Designing a minibinder against a DUF6993 domain protein

The target was a DUF6993 domain-containing protein from Microbacteriaceae, and the starting design was a helical minibinder of 74 residues.

Target sequence: MVANGTAEQEKPFFDQVNGKLFASNGSANGRDIIDNLVASGFVKADMQVTPDKTSIGGNADSILFSVKIGDSCLLGQHGGAGYESSVQKALANGTCLIGKTRPIDW

Starting design: SLKRELKDLVKEIEKERNIDFNEDVILEEMGSKKKAIKALKRLKDKGADLTLMSFQNAIEQAAEDEDEDEDEDD

Here is the predicted structure of the unmutated complex.
């Protein structure tokens, strides 16, 4: 982990941490994803995650999650299509995800 | 109206793709309803993989493209 690194600098570590989780637990849910990132040193208060199920009750096809670093966001996605990640600018409102997120209340 | 058109478009995508959007966040990011509608229509028409990440990428790209079309807003 790069101390005080930018989102671009942290992305390889972010991907390593997530990839390791998904290789050992292909059914990781949003809680598992967040807990793994916290254990790896990312700041929980800067994270967002989408629900495991949508508001209409179906299982989401994938879970999107983010860590905000400065004015940028590390985005990750895991689901049936596998794992992807990206670095994006933070949204105008200062958050990372355009979708509805669940509270990280654990 | 643009308000209704945006709401209808968001509902359509949410239903088709089993995704929940925060339309206020989309509107705030794009700066206008017209821009938000354009970006969402563009993504929907592409037939992209229908995850929030693909919508995130499309919104960022549309914001860059909008620099040339600011006169379209009311």
């Amino acid at each position: 982990m790069v101390a005080n690194g930018t989102a671009e600098q942290e992305k390889p570590f972010f991907d390593q941490v997530n990839g390791k989780l998904f290789a050992s637990n292909g059914s990781a849910n949003g809680r598992d994803i967040i807990d793994n990132l916290v254990a790896s040193g990312f700041v929980k208060a800067d994270m967002q995650v989408t629900p495991d199920k949508t508001s209409i009750g179906g299982n989401a096809d994938s879970i999107l999650f983010s860590v905000k670093i400065g004015d940028s966001c590390l985005l990750g996605q895991h689901g049936g299509a596998g794992y992807e990640s990206s670095v994006q600018k933070a949204l105008a409102n200062g958050t990372c995800l355009i979708g509805k997120t669940r509270p990280i209340d654990w | 109206s643009l308000k209704r058109e945006l709401k209808d478009l968001v509902k359509e995508i949410e239903k088709e793709r089993n995704i929940d959007f925060n339309e206020d966040v989309i509107l705030e990011e794009m700066g206008s309803k017209k821009k938000a509608i354009k970006a969402l229509k563009r993504l929907k028409d592409k037939g992209a993989d229908l995850t929030l990440m693909s919508f995130q990428n499309a919104i960022e790209q549309a914001a860059e493209d909008e620099d040339e079309d600011e006169d379209e807003d009311d």

The binder's fourth helix lay against the target's strands, with Met53 nestled among target Leu64, Leu75, Gly76, Gln77, Glu84 and Ser85. Nearby, binder Gln56 hydrogen-bonded to the backbone of target Cys96 and Ile98. In a binder loop, Asp20 and Asn22 paired backbone to backbone with target Lys100 and Ile98, while the second helix rested on target Leu91, Asn93 and Ile98.

All structures and binding effects here were predicted by computation, and none was measured. Each candidate changed the parent sequence, meaning the best binder up to that point.

Candidate 1. Changing asparagine 57 to lysine and glutamate 60 to glutamine was computed to be favorable. Position 57 traded a hydrogen bond with target Gln88 for a salt bridge with target Glu84. Where Glu60 had only grazed the surface, Gln60 hydrogen-bonded to the backbone of target Lys89 and leaned on target Leu91. Either could explain the gain, and both entered the parent sequence.

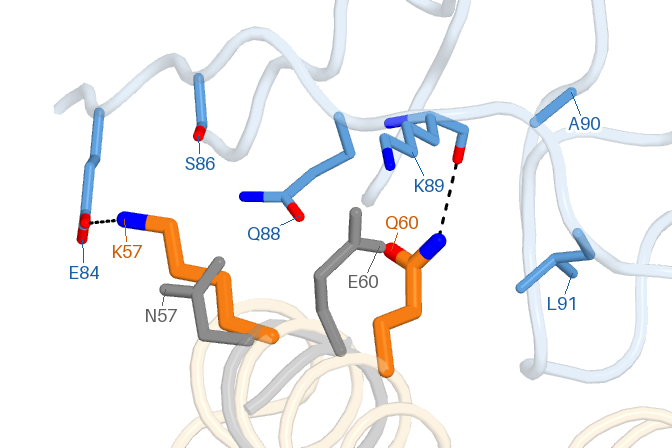
Asparagine 57 to lysine and glutamate 60 to glutamine, with old side chains gray, new ones orange, and target residues including Glu84, Gln88, Lys89 and Leu91 blue. The close-ups each come from a single predicted structure, whose polar contacts are dashed; the discussion ignores those that don't recur across predictions.

Candidate 2. Isoleucine 26 to histidine, leucine 52 to isoleucine, lysine 57 to proline and glutamine 60 to methionine were together computed to be strongly unfavorable. The binder could not be placed reliably. Proline may have disrupted the fourth helix as well as removing the salt bridge to target Glu84, but its effect was not isolated.

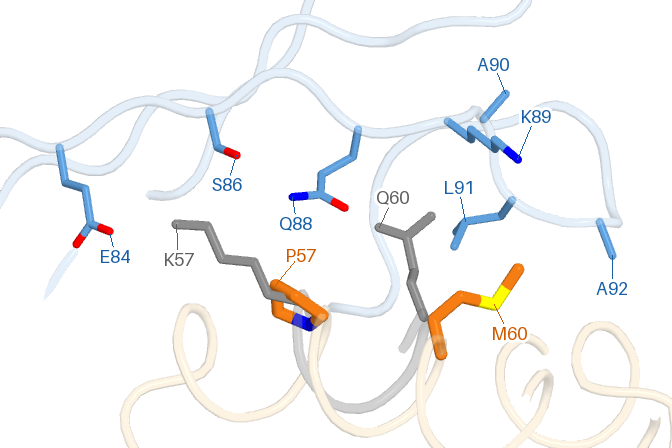
Lysine 57 to proline and glutamine 60 to methionine, overlaid on the parent's pose near target Glu84, Lys89 and Leu91.

Candidate 3. Pairing glutamate 29 to tyrosine with lysine 57 to asparagine gave an unfavorable prediction. Tyr29 still touched target Leu91 but lost the hydrogen bond to the backbone of target Ala92. Asn57 returned to target Gln88, giving up the salt bridge. Either polar loss could have mattered.

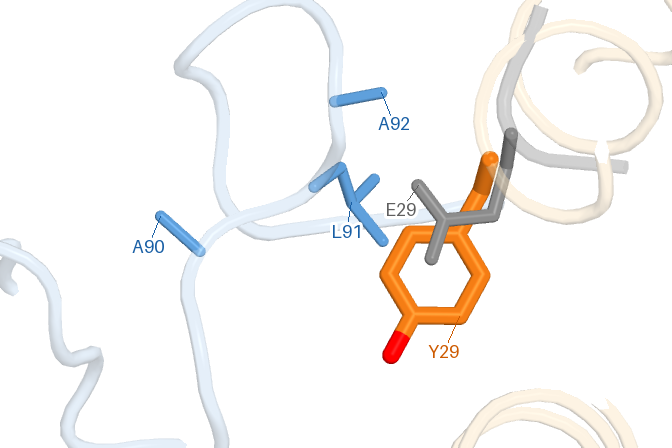
Glutamate 29 to tyrosine beside target Ala90, Leu91 and Ala92.

Candidate 4. Glutamate 29 to arginine with threonine 51 to glutamine was computed to be unfavorable. The old residues had hydrogen-bonded to target Ala92 and Gln77, respectively. Longer replacements may have fitted poorly, though no dependable arrangement emerged to show this.

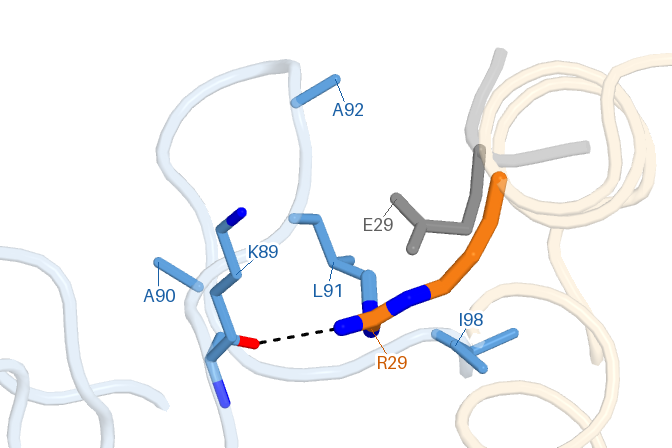
Glutamate 29 to arginine near target Leu91, Ala92 and Ile98.

Candidate 5. The computed effect of aspartate 20 to tryptophan and glutamate 64 to tyrosine was neutral, so the parent sequence stayed. Trp20 lost the hydrogen bonds to target Ser55 but reached target Pro51 and kept the backbone pairing with target Lys100. Added packing perhaps offset the polar loss. Binder position 64 gave up only a faint contact with target Lys89.

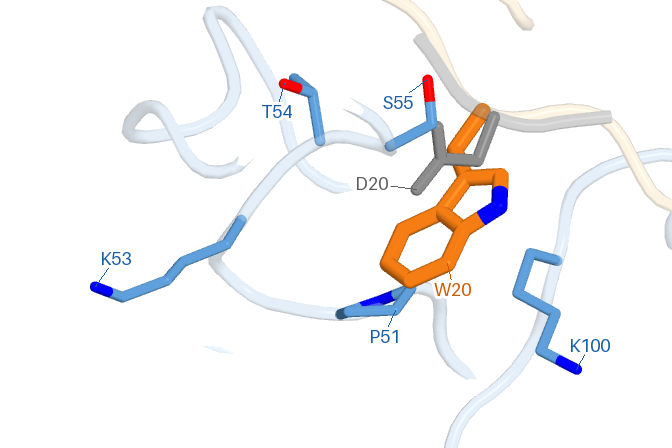
Aspartate 20 to tryptophan among target Pro51, Thr54, Ser55 and Lys100.

Candidate 6. Aspartate 20 to asparagine and methionine 53 to lysine were computed to be unfavorable, and the binder's placement became uncertain. A plausible cause was the cost of burying a charge where methionine had met hydrophobic Leu64 and Leu75 of the target.

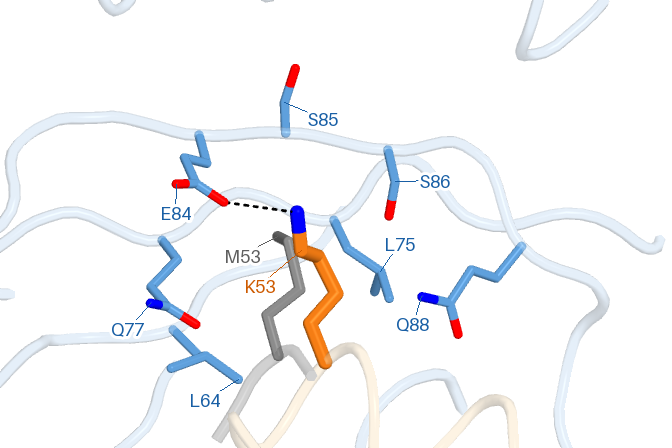
Methionine 53 to lysine near target Leu64, Leu75 and Glu84.

Candidate 7. Glutamate 16 to lysine, phenylalanine 21 to leucine, lysine 38 to arginine and serine 54 to aspartate were jointly computed to be favorable, and all were kept. Leu21 only brushed target Ile98, where phenylalanine had packed, while binder Ile26 settled against that residue and binder Gln60 against target Gln88. Positions 16 and 38 made no lasting contact, and Asp54 brought a like charge near target Glu84. The contacts did not clearly explain the gain.

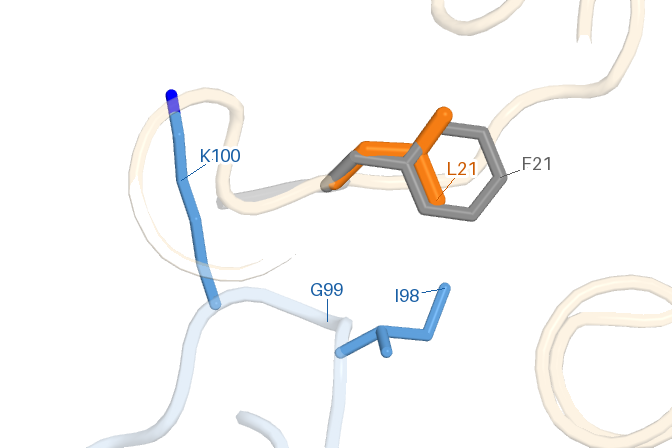
Phenylalanine 21 to leucine beside target Ile98, Gly99 and Lys100.

Candidate 8. Combining aspartate 20 to glutamate, leucine 21 to arginine, glutamate 28 to arginine and methionine 53 to tyrosine was computed to be highly unfavorable. No trustworthy complex resulted. Tyrosine may have crowded methionine's site, and Arg21 may have suited hydrophobic target Ile98 poorly.

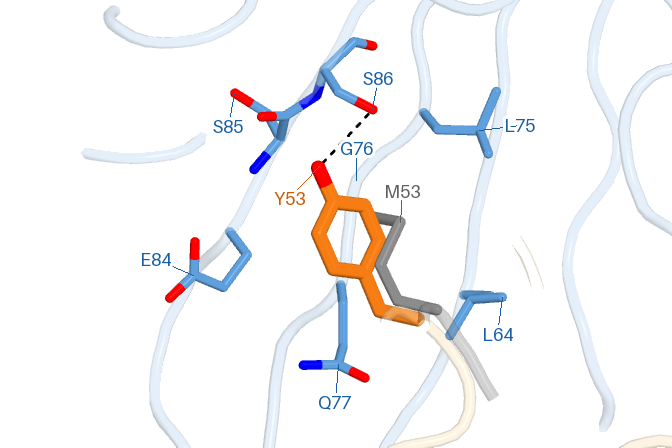
Methionine 53 to tyrosine near target Leu64, Leu75 and Gln77.

Candidate 9. For glutamate 14 to arginine, leucine 21 to phenylalanine, methionine 53 to alanine and glutamine 56 to glutamate, the prediction was strongly unfavorable, with the binding geometry unresolved. Alanine would leave methionine's site largely empty, and glutamate lacks the amide that can donate hydrogen bonds to the backbone of target Cys96 and Ile98. Both were plausible causes.

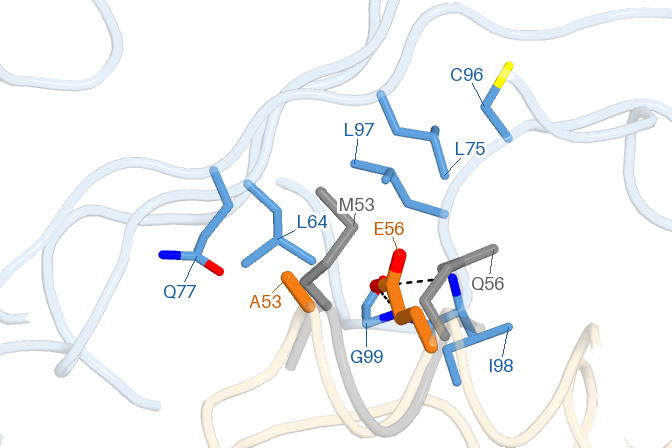
Methionine 53 to alanine and glutamine 56 to glutamate near target Leu75, Cys96 and Ile98.

Candidate 10. Asparagine 22 to aspartate with glutamate 28 to lysine was computed to be neutral and was not kept. Position 22 retained its bond to target Ile98, which used only backbone atoms. Lys28 still touched target Asn93 and also reached target Ala92.

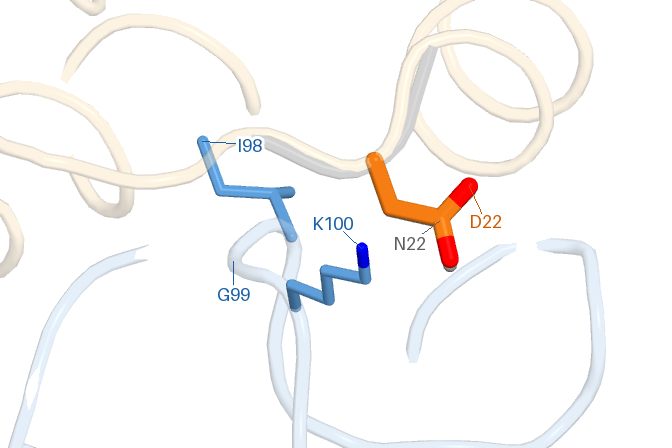
Asparagine 22 to aspartate beside target Ile98, Gly99 and Lys100.

Candidate 11. Glutamate 28 to lysine and alanine 39 to valine left the prediction essentially unchanged. Lys28 again added target Ala92 to its contact with target Asn93, while position 39 stayed off the interface. This suggested little charge preference at position 28.

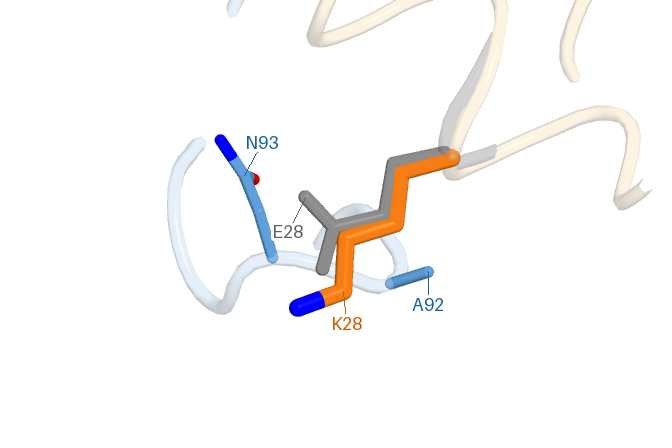
Glutamate 28 to lysine beside target Ala92 and Asn93.

Candidate 12. Changing glutamate 64 to alanine and glutamate 66 to glycine was computed to be neutral. There was apparently little to lose, since binder Glu64 had only skimmed target Lys89 and Glu66 had no regular target partner.

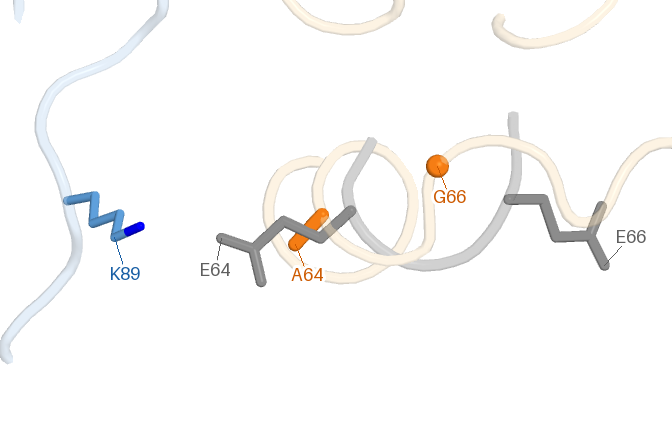
Glutamate 64 to alanine and glutamate 66 to glycine, shown with target Lys89.

Candidate 13. Arginine 17 to tyrosine and lysine 34 to arginine were computed to be favorable and joined the parent sequence. Position 17 grazed target Asp61 before and after, and position 34 made no persistent contact. Binder Asn18, however, gained a hydrogen bond to target Asp61 while losing packing against target Thr54 and Ile56, so the benefit may have been indirect.

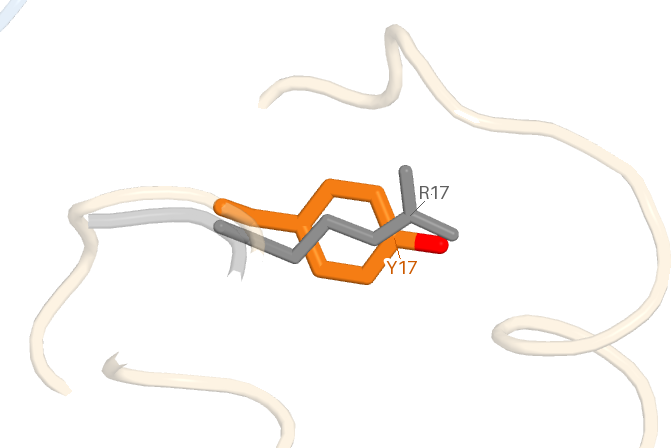
Arginine 17 to tyrosine, with no target residue near enough to draw.

Candidate 14. Methionine 53 to isoleucine plus glutamine 60 to glutamate had an unfavorable computed effect. The shorter, branched Ile53 no longer reached target Leu64 or Glu84. Glu60 lost the hydrogen bond to the backbone of target Lys89, probably because its side chain could not donate one. Binder Thr51 also lost its bond to target Gln77, and new contacts elsewhere evidently did not compensate.

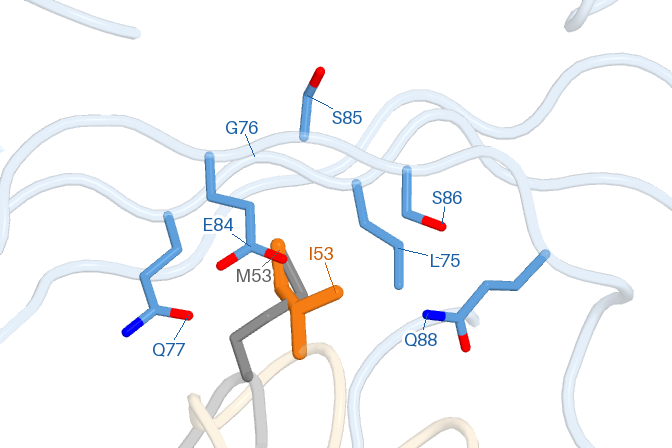
Methionine 53 to isoleucine among target Leu75, Gly76, Gln77 and Ser85.

Candidate 15. Asparagine 22 to aspartate and glutamate 28 to lysine, retried on the updated parent sequence, were again computed to be neutral. The backbone bond to target Ile98 held. Extra packing, by Asp22 against target Lys100 and Lys28 against target Ala92, brought no evident benefit.

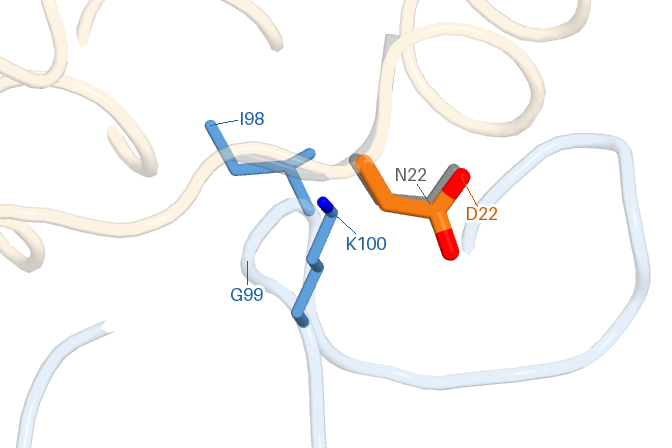
Asparagine 22 to aspartate near target Ile98 and Lys100.

Candidate 16. Leucine 21 to phenylalanine with isoleucine 26 to histidine was computed to be strongly unfavorable. Phe21 regained its packing against target Ile98, but His26 lost that contact, and binder Glu28 left target Asn93. Since earlier parents had carried Phe21, the more polar histidine seemed the likelier cause, although it was never tested alone.

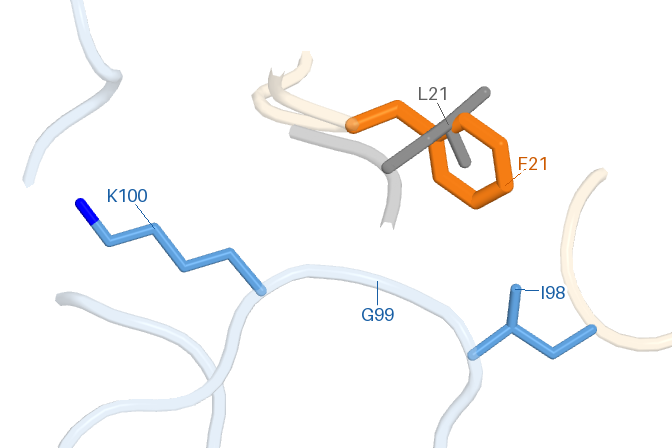
Leucine 21 to phenylalanine beside target Ile98, Gly99 and Lys100.

Candidate 17. Lysine 7 to arginine and aspartate 49 to tyrosine made no appreciable computed difference. Neither position engaged the target consistently before or after, and the parent sequence stood.

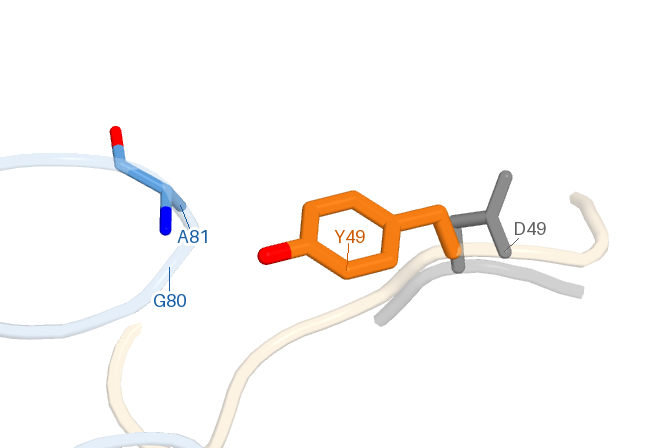
Aspartate 49 to tyrosine, shown with target Gly80 and Ala81.

Candidate 18. Asparagine 18 to glutamine and methionine 53 to phenylalanine were computed to be unfavorable. The longer Gln18 lost the hydrogen bonds to target Thr54 and Asp61. Phe53 still met target Leu64 and Leu75, but its backbone bond to target Gln77 disappeared, as did binder Lys57's salt bridge. The rigid ring may have shifted the helix.

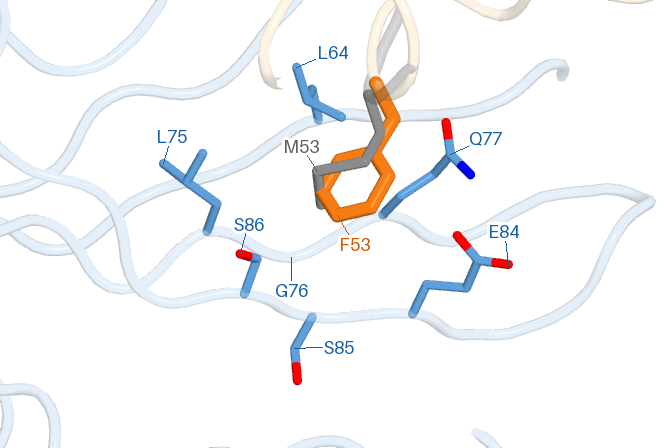
Methionine 53 to phenylalanine among target Leu64, Leu75, Gln77 and Glu84.

Candidate 19. Aspartate 20 to glutamine with lysine 44 to arginine was computed to be favorable, and both were kept. Gln20 exchanged the hydrogen bonds to target Ser55 for a bond to the backbone of target Lys53, while staying paired with target Lys100. Binder Asn18 lost its bond to target Thr54. Position 44 remained off the interface, so glutamine's reach was a plausible but unproven explanation.

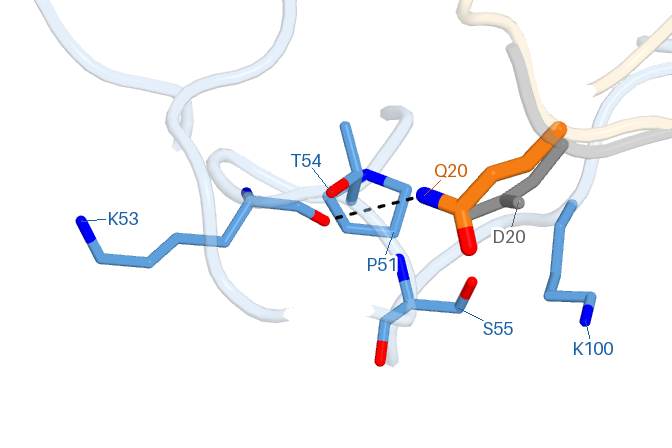
Aspartate 20 to glutamine among target Lys53, Thr54, Ser55 and Lys100.

Candidate 19 was the best design overall, carrying the changes from candidates 1, 7, 13 and 19. It was computed to be far more favorable than the start, with a confidently modelled interface.

Final design: SLKRELKDLVKEIEKKYNIQLNEDVILEEMGSKRKAIRALKRLRDKGADLTLMDFQKAIQQAAEDEDEDEDEDD

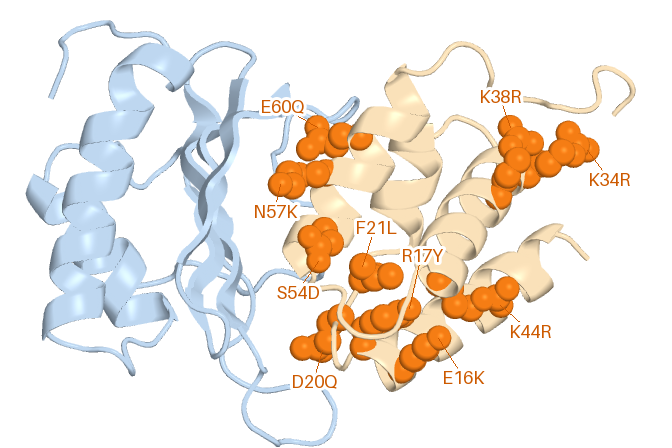
The final complex, with the target pale blue, the binder pale orange and side chains that differ from the start as orange spheres.

Because changes always came in groups, preferences at single positions remained inferences. On the binder's fourth helix, the predictions favored flexible, hydrophobic Met53 against target Leu64 and Leu75, with Leu52 alongside. They also favored positive Lys57 opposite target Glu84, and the amides of Gln56 and Gln60 facing target backbone. On the second helix, the best design kept aliphatic Val25 and Ile26 over target Ile98, and Glu29 by the backbone of target Ala92.

In the binder loop, the predictions favored Asn18 near target Asp61 and glutamine at position 20, with the backbone pairing at positions 20 and 22 intact. Binder positions 22, 28 and 64 tolerated changes in charge. The predictions argued against candidates with charged, aromatic, branched or tiny replacements for Met53, histidine at 26, large replacements for Glu29, glutamate at 56 or 60, or the loss of Lys57.